Mutating a minibinder against a lipoyl-binding domain-containing protein

The target was a lipoyl-binding domain-containing protein from Falseniella ignava, and the sequence used may be one domain of it.

Target sequence: MLDNLWIEEKNNILRIGVNEVFQEEAGDIAYVSIADLGEIKEDDTLFNVEAAKAAIEVPSPFSGRVVARNDQAELKPSMLNSIEKEDNWVVEIQRS

The starting design was a helical minibinder of 93 residues: NNLRLKFFSEEDVERFARRVRERPIGRRLVRQRLEQLRRWLRDGEVDEEDIVEQIEEALRVYGVDVRPPPGVSAREFIEDFIRLLEYVLRELQ

In silico complex, binder last:
Amino acid sequence: MLDNLWIEEKNNILRIGVNEVFQEEAGDIAYVSIADLGEIKEDDTLFNVEAAKAAIEVPSPFSGRVVARNDQAELKPSMLNSIEKEDNWVVEIQRS
Amino acid sequence: NNLRLKFFSEEDVERFARRVRERPIGRRLVRQRLEQLRRWLRDGEVDEEDIVEQIEEALRVYGVDVRPPPGVSAREFIEDFIRLLEYVLRELQ
Repeated sequence: MLDNLWIEEKNNILRIGVNEVFQEEAGDIAYVSIADLGEIKEDDTLFNVEAAKAAIEVPSPFSGRVVARNDQAELKPSMLNSIEKEDNWVVEIQRS
Repeated sequence: NNLRLKFFSEEDVERFARRVRERPIGRRLVRQRLEQLRRWLRDGEVDEEDIVEQIEEALRVYGVDVRPPPGVSAREFIEDFIRLLEYVLRELQ
């Protein structure tokens, strides 16, 4: 698991977002591309970020099924710079 | 005409391209953004003014301070940015 993500589990669904370590490493986030809904395997790209300080590719820490994605963050990537988990989440995965 | 960009100077283009070259996955991110923009324009489900705001934010992060001039439609500006991305992909092949 990456030190730059937060993960919350509820009812076999994992909600994954970016934490302050990620945000400090990235700087202002200008672009995010998130995995499509559906099956994902461990180490497949979960999301990519282009930001002021870095371009970051984040692999999936699990195999499973992407059941939700933060579509608004693809339109407004600066949501991932927020301290609020309601803004800086990326996906929800149902584990295999 | 090597560059057919309405709103971006040669210096703007070089700054943008430099950022892309400096990043390990930069070229892939440009391709992903281009595909996303094309989808948004094709499907019409995203307000084009919101797309312009995203482009302005992205340009600022790349060190390019460009906004649509008065009287320019959102669509026209988005299409010129798409041409910028297409140019960068050609130059970085």

The site on the target took in the stretch from Asp28 to Ser33, the strands and connecting turn from Asn48 to Glu57, and a helical patch around Glu74 and Leu75. The binder faced it mainly with its second and third helices, the end of its first helix and the loop that follows. All structures and binding changes described here were computed, and none was measured. Each trial was built on the best design so far and compared with it.

Trial 1. With glycine 26 to serine and glutamine 54 to alanine engineered into the binder, the target was predicted to find it a far tighter partner. In the third helix, Gln54 had hydrogen-bonded to the backbone of target Glu74, whereas Ala54 rested against target Leu75. Binder Ala58 also came to lie against target Ala30, and binder Val61 against target Asp28. A smaller side chain may have let this helix settle closer. Ser26, in the second helix, had no lasting contact with the target, like the glycine before it, but may have steadied the helix. Their shares could not be separated, and both mutations were carried forward.

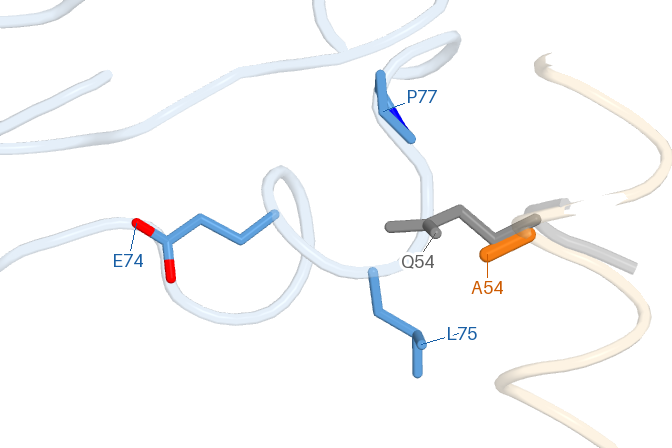
Glutamine 54 to alanine beside target Glu74, Leu75 and Pro77, with the old side chain in gray, the new one in orange and target residues in blue. Each close-up shows one of several predicted models, with close polar atoms joined by dashes; only those that persist from model to model count as bonds in the text.

Trial 2. The variant with arginine 19 to histidine and arginine 33 to methionine was a weaker predicted binder than the best design so far. Arg19, in the first helix, had hydrogen-bonded to the backbone of target Ala52, while the shorter His19 only grazed that residue and target Glu50. In the second helix, Met33 still leaned on target Tyr31 but lacked the arginine's hydrogen bonds to Ala30 and Tyr31. A new bond from binder Tyr62 to target Glu50 apparently did not compensate, and the variant was dropped.

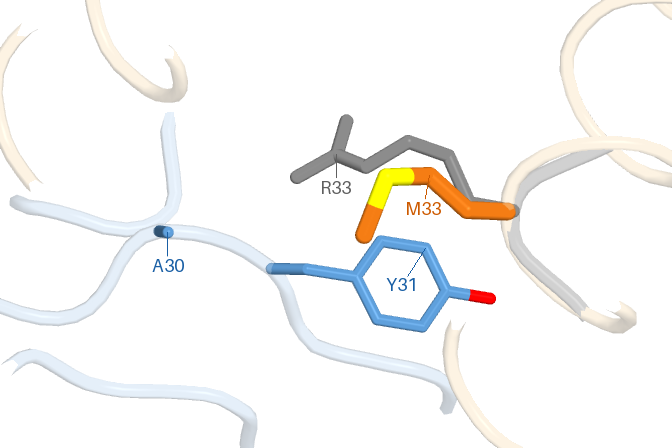
Arginine 33 to methionine beside target Ala30 and Tyr31.

Trial 3. For the arginine 28 to glycine variant, the modelled interface bound worse. Arg28 had reached from the second helix to form a salt bridge with target Glu57, and glycine offered nothing in its place. The lost charge pair was the likely cause, although glycine can also loosen a helix. Arg28 stayed.

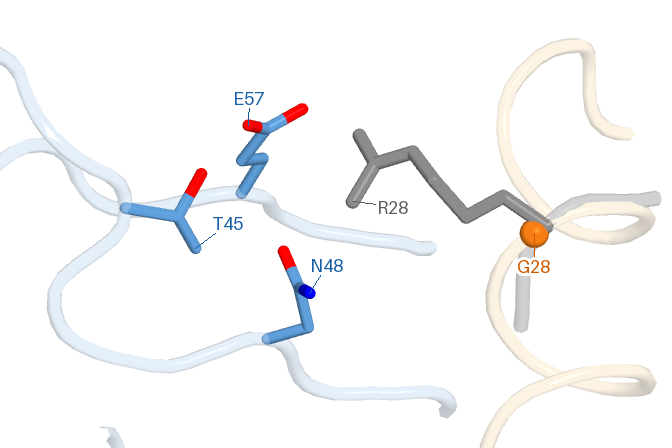
Arginine 28 to glycine near target Thr45, Asn48 and Glu57.

Trial 4. The complex carrying arginine 33 to tyrosine and tyrosine 62 to lysine was predicted to hold together far less tightly than the best design so far. Tyr33 kept the backbone hydrogen bond and side-chain contact with target Tyr31 but not the bond to target Ala30. In the third helix, Tyr62 had lain against target Ala30 and Glu50, whereas Lys62 formed only a salt bridge with Glu50. The contacts that binder Ala58 and Val61 had gained in trial 1 disappeared too. The charge pair seemed a poor exchange for the close fit around target Ala30, and neither mutation was kept.

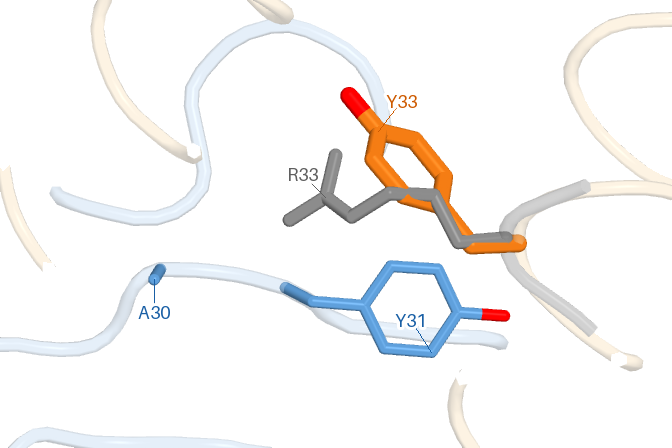
Arginine 33 to tyrosine beside target Ala30 and Tyr31.

Trial 5. Given isoleucine 25 to glutamate and glutamine 36 to asparagine, both in the second helix, the binder was expected to be a far looser partner. Ile25 had covered target Ala55 and Glu57. Glu25 touched only Ala55 and put a negative charge near the acidic Glu57, a plausible source of repulsion. Asn36 hydrogen-bonded to target Tyr31, which Gln36 had only brushed. Binder Arg28 took over the hydrogen bond to target Asn48 from binder Gln32, and binder Glu57 gained one to target Ser78. Despite these new polar contacts, the pair was discarded.

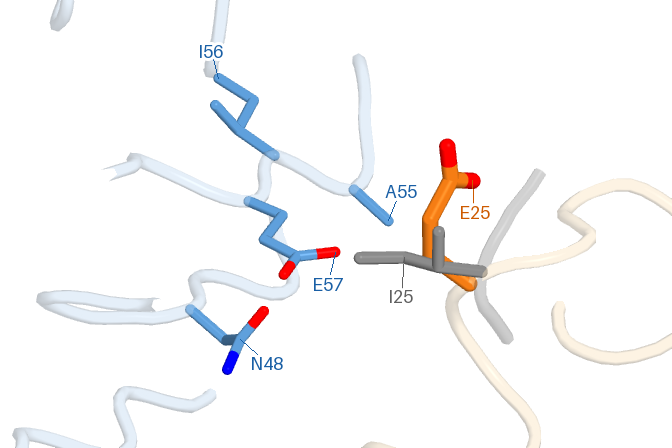
Isoleucine 25 to glutamate among target Asn48, Ala55, Ile56 and Glu57.

Trial 6. The arginine 19 to tryptophan variant was a stronger predicted binder than the best design so far. In place of the arginine's hydrogen bond to the backbone of target Ala52, Trp19 lay across target Glu50, Ala51 and Ala52 and hydrogen-bonded to Glu50. The broad indole ring probably suited this turn because it could cover the small alanines while offering its NH to the acid, coverage that histidine had not achieved in trial 2. Binder Tyr62 lost its contact with target Glu50, but the net gain belonged to this single mutation, which was carried forward.

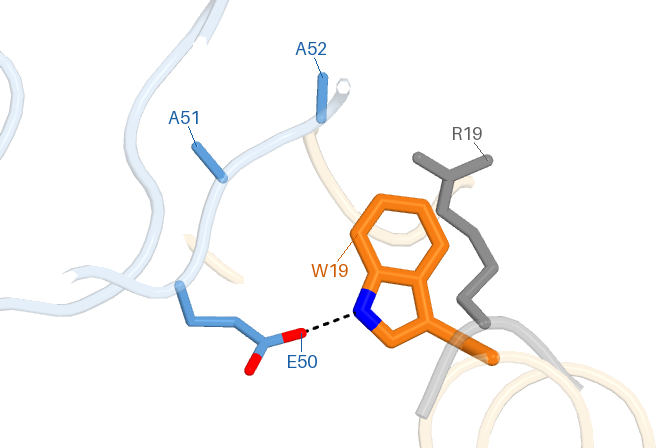
Arginine 19 to tryptophan beside target Glu50, Ala51 and Ala52.

Trial 7. With alanine 54 to serine and tyrosine 62 to histidine, the computed interface bound about as well as before. Ser54 stayed against target Leu75 and added a hydrogen bond to its backbone, while His62 only skimmed target Ala30, where the tyrosine had rested. Binder Trp19 lost touch with target Ala51, and binder Arg33 lost its bond to target Ala30. Gains and losses may have cancelled, and the best design so far stood.

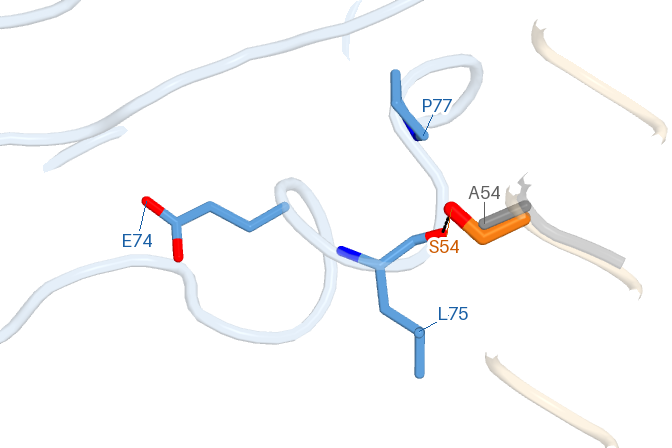
Alanine 54 to serine beside target Glu74, Leu75 and Pro77.

Trial 8. The complex with isoleucine 25 to asparagine and valine 61 to lysine was predicted to be far weaker than the best design so far. Ile25 had sat against target Ala55, Ile56 and Glu57, and Val61, in the third helix, against target Asp28, Ala30 and Ala52. The variant could not be placed reliably on the target, so its new contacts were unknown. Making both of these nonpolar contact residues polar may have removed too much of the fit. Neither mutation was retained.

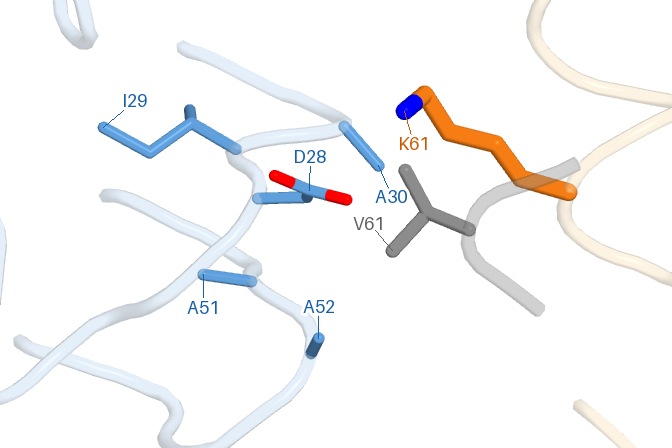
Valine 61 to lysine near target Asp28, Ile29, Ala30, Ala51 and Ala52.

Trial 9. Once leucine 29 to tyrosine and glutamine 36 to histidine were introduced, the target was predicted to find the binder a far looser partner. Leu29, in the second helix, had nestled among target Tyr31, Asn48 and Glu50. Tyr29 reached further, to Val49 and Ala55, and hydrogen-bonded to Asn48 and the Ile56 backbone. His36, unlike the loosely placed glutamine, bonded to target Tyr31 and lay against it and Ser33. However, binder Gln32 lost its hydrogen bond to target Asn48, and binder Arg33 its backbone bond to target Tyr31. The rings may have crowded the helix out of position, though the contacts did not clearly explain so large a drop. Both mutations were rejected.

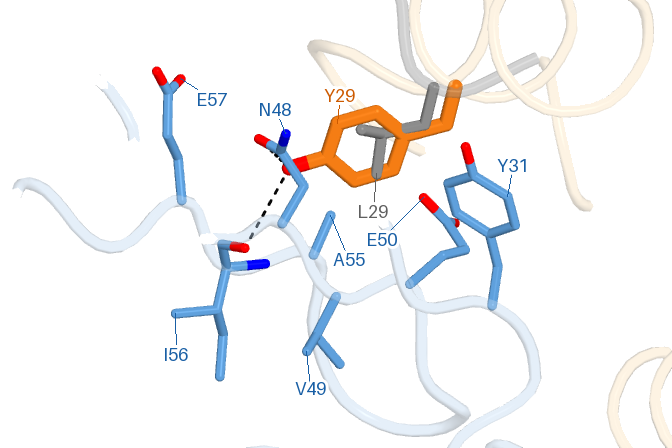
Leucine 29 to tyrosine among target Tyr31, Asn48, Glu50, Ala55 and Ile56.

Trial 10. The variant with arginine 33 to histidine and alanine 54 to serine was a stronger modelled binder than the best design so far. His33 kept the backbone hydrogen bond and side-chain contact with target Tyr31, giving up the bond to target Ala30. Ser54 again touched target Leu75 and bonded to its backbone, this time with Tyr62 still in the binder. Its hydroxyl may have added polar contact with little bulk, but neither mutation was tested alone, so the gain belonged to the pair. Both were carried forward.

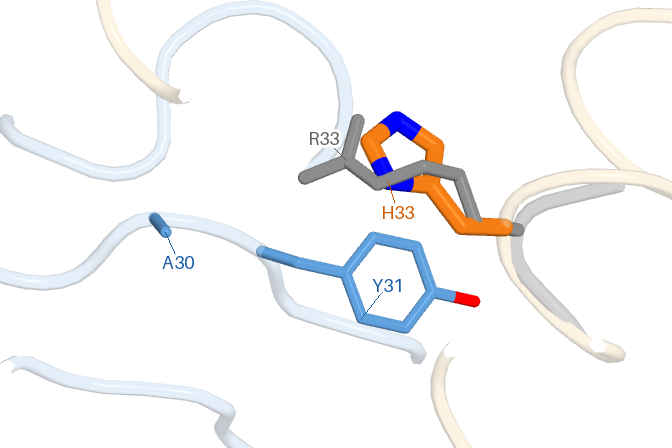
Arginine 33 to histidine beside target Ala30 and Tyr31.

Trial 11. For the variant with glutamine 32 to phenylalanine and valine 72 to alanine, the predicted interface bound worse. Gln32, in the second helix, had rested on target Tyr31 and hydrogen-bonded to target Asn48. Phe32 lay against target Tyr31 and Ser33 and made a backbone hydrogen bond with Tyr31, but its ring could not bond to Asn48. That loss was a plausible cause. Position 72, in a binder loop, stayed clear of the target, although an effect on the fold remained possible. The variant was set aside.

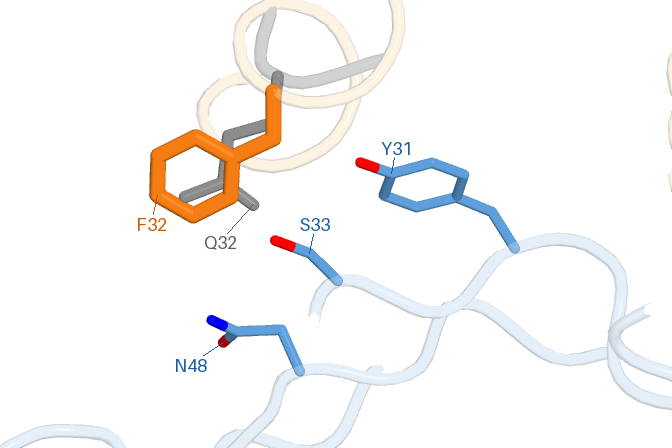
Glutamine 32 to phenylalanine near target Tyr31, Ser33 and Asn48.

Trial 12. The complex bearing arginine 28 to histidine and histidine 33 to methionine was computed to bind far less tightly than the best design so far. His28, shorter and mostly uncharged, lost the salt bridge to target Glu57 and merely brushed target Asn48. Met33 preserved the histidine's contacts with target Tyr31, but binder Trp19 no longer lay against target Glu50 and Ala51. The result agreed with trial 3 on the value of the salt bridge, though the methionine may have contributed. Neither mutation was kept.

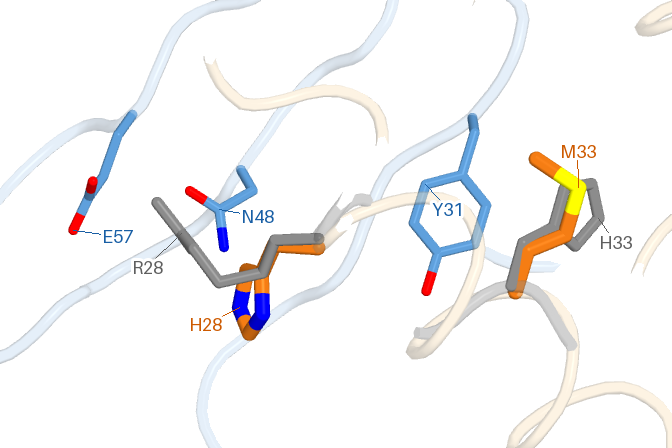
Histidine 33 to methionine and arginine 28 to histidine near target Tyr31, Asn48 and Glu57.

Trial 13. With glutamate 76 to aspartate and arginine 83 to alanine built in, the binder was predicted to be an essentially unchanged partner. Both positions lay in the fourth helix and made no lasting contact with the target before or after, which probably explained the indifference. The mutations were not adopted.

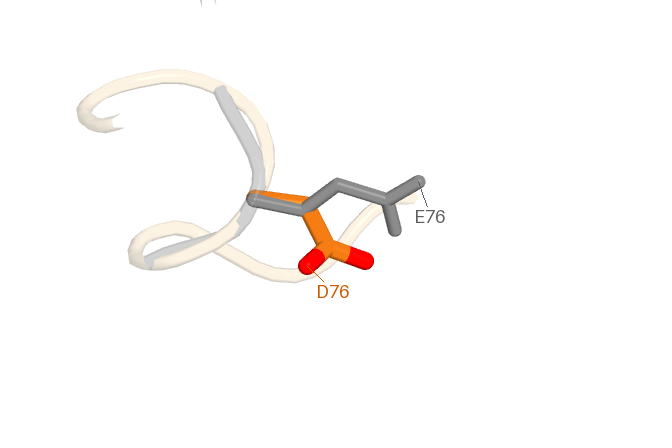
Glutamate 76 to aspartate, with no target residue near enough to be drawn.

Trial 14. The variant with glutamine 32 to tyrosine and histidine 33 to methionine was a far weaker predicted binder than the best design so far. Both new residues still met target Tyr31, but Tyr32 did not hydrogen-bond to target Asn48. Binder Arg28 picked up a bond to that asparagine, and binder Ile25 slipped off target Ile56. As in trial 11, a ring seemed a poor substitute for the glutamine's amide, although Met33 again confounded the comparison. The pair was dropped.

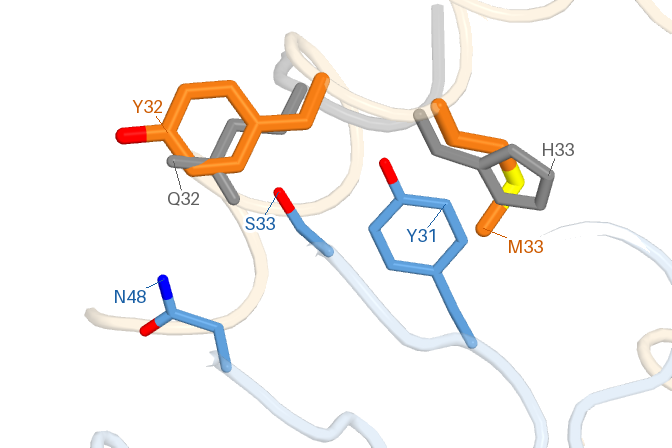
Glutamine 32 to tyrosine and histidine 33 to methionine near target Tyr31, Ser33 and Asn48.

Trial 15. For isoleucine 25 to leucine together with arginine 28 to lysine, the modelled interface bound about the same. Leu25 covered target Ala55, Ile56 and Glu57 as the isoleucine had, and Lys28 maintained the salt bridge to Glu57. These positions seemed to depend more on the kind of side chain than on its exact identity. The best design so far was unchanged.

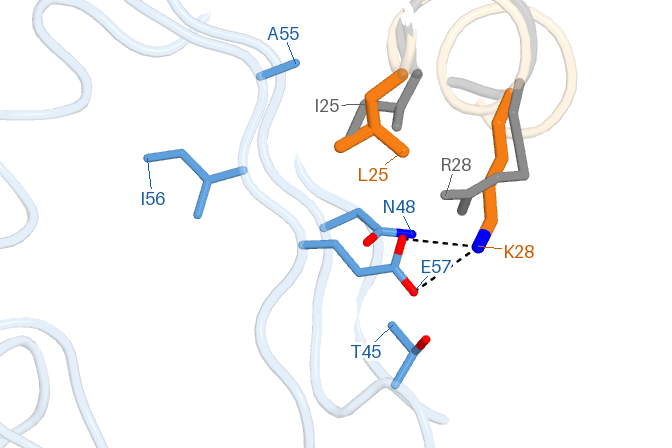
Isoleucine 25 to leucine and arginine 28 to lysine near target Asn48, Ala55, Ile56 and Glu57.

Trial 16. The complex with isoleucine 25 to leucine and aspartate 43 to glutamate was predicted to bind about as tightly as the best design so far. Leu25 again reproduced the contacts with target Ala55, Ile56 and Glu57, and neither acid at position 43, in the second helix, engaged the target steadily. Neither mutation was carried forward.

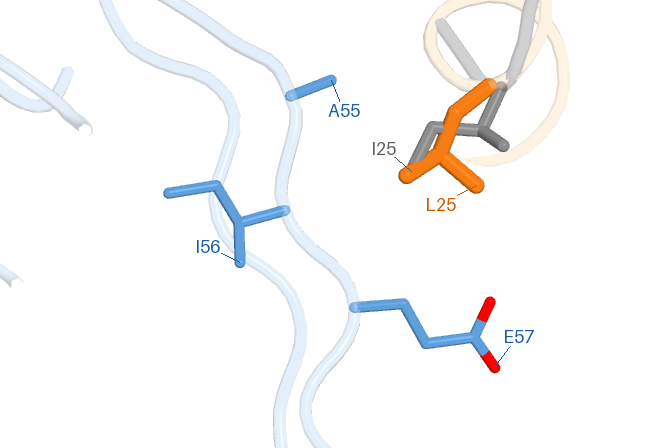
Isoleucine 25 to leucine beside target Ala55, Ile56 and Glu57.

The overall best was the design from trial 10, which differed from the start by Trp19, Ser26, His33 and Ser54. It was predicted to bind far better than the starting design, and its interface was modelled with confidence. In that model, binder Ser26 hydrogen-bonded to target Glu50, a contact not seen when the serine was introduced.

Final sequence: NNLRLKFFSEEDVERFARWVRERPISRRLVRQHLEQLRRWLRDGEVDEEDIVESIEEALRVYGVDVRPPPGVSAREFIEDFIRLLEYVLRELQ

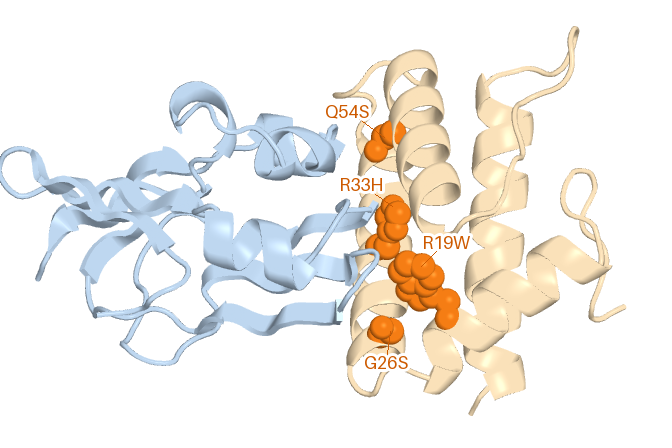
The whole final complex, with the target in pale blue, the binder in pale orange and the side chains that differ from the start as orange spheres.

Against this target, the predictions favored tryptophan at binder position 19, spread over the target's Glu50 to Ala52 turn, and a long positive side chain at 28, arginine or lysine, paired with target Glu57. These had the most direct support. Results from paired mutations also favored isoleucine or leucine at 25 over the target's Ala55 to Glu57 strand, leucine at 29 and histidine at 33 against target Tyr31, and glutamine at 32 bonding to target Asn48. In the third helix they favored a small residue at 54 beside target Leu75, with Ala58, Val61 and Tyr62 gathered around target Ala30. Binder Arg23, salt-bridged to target Glu50, and binder Trp40 and Val46, against target Leu75, also carried the interface but were never varied.

The predictions argued against removing the charge at binder position 28 and, less directly, against polar residues at 25 or 61, aromatic rings at 29 or 32, methionine or tyrosine at 33, and lysine at 62. Extra hydrogen bonds or salt bridges did not ensure better predicted binding when existing contacts were displaced.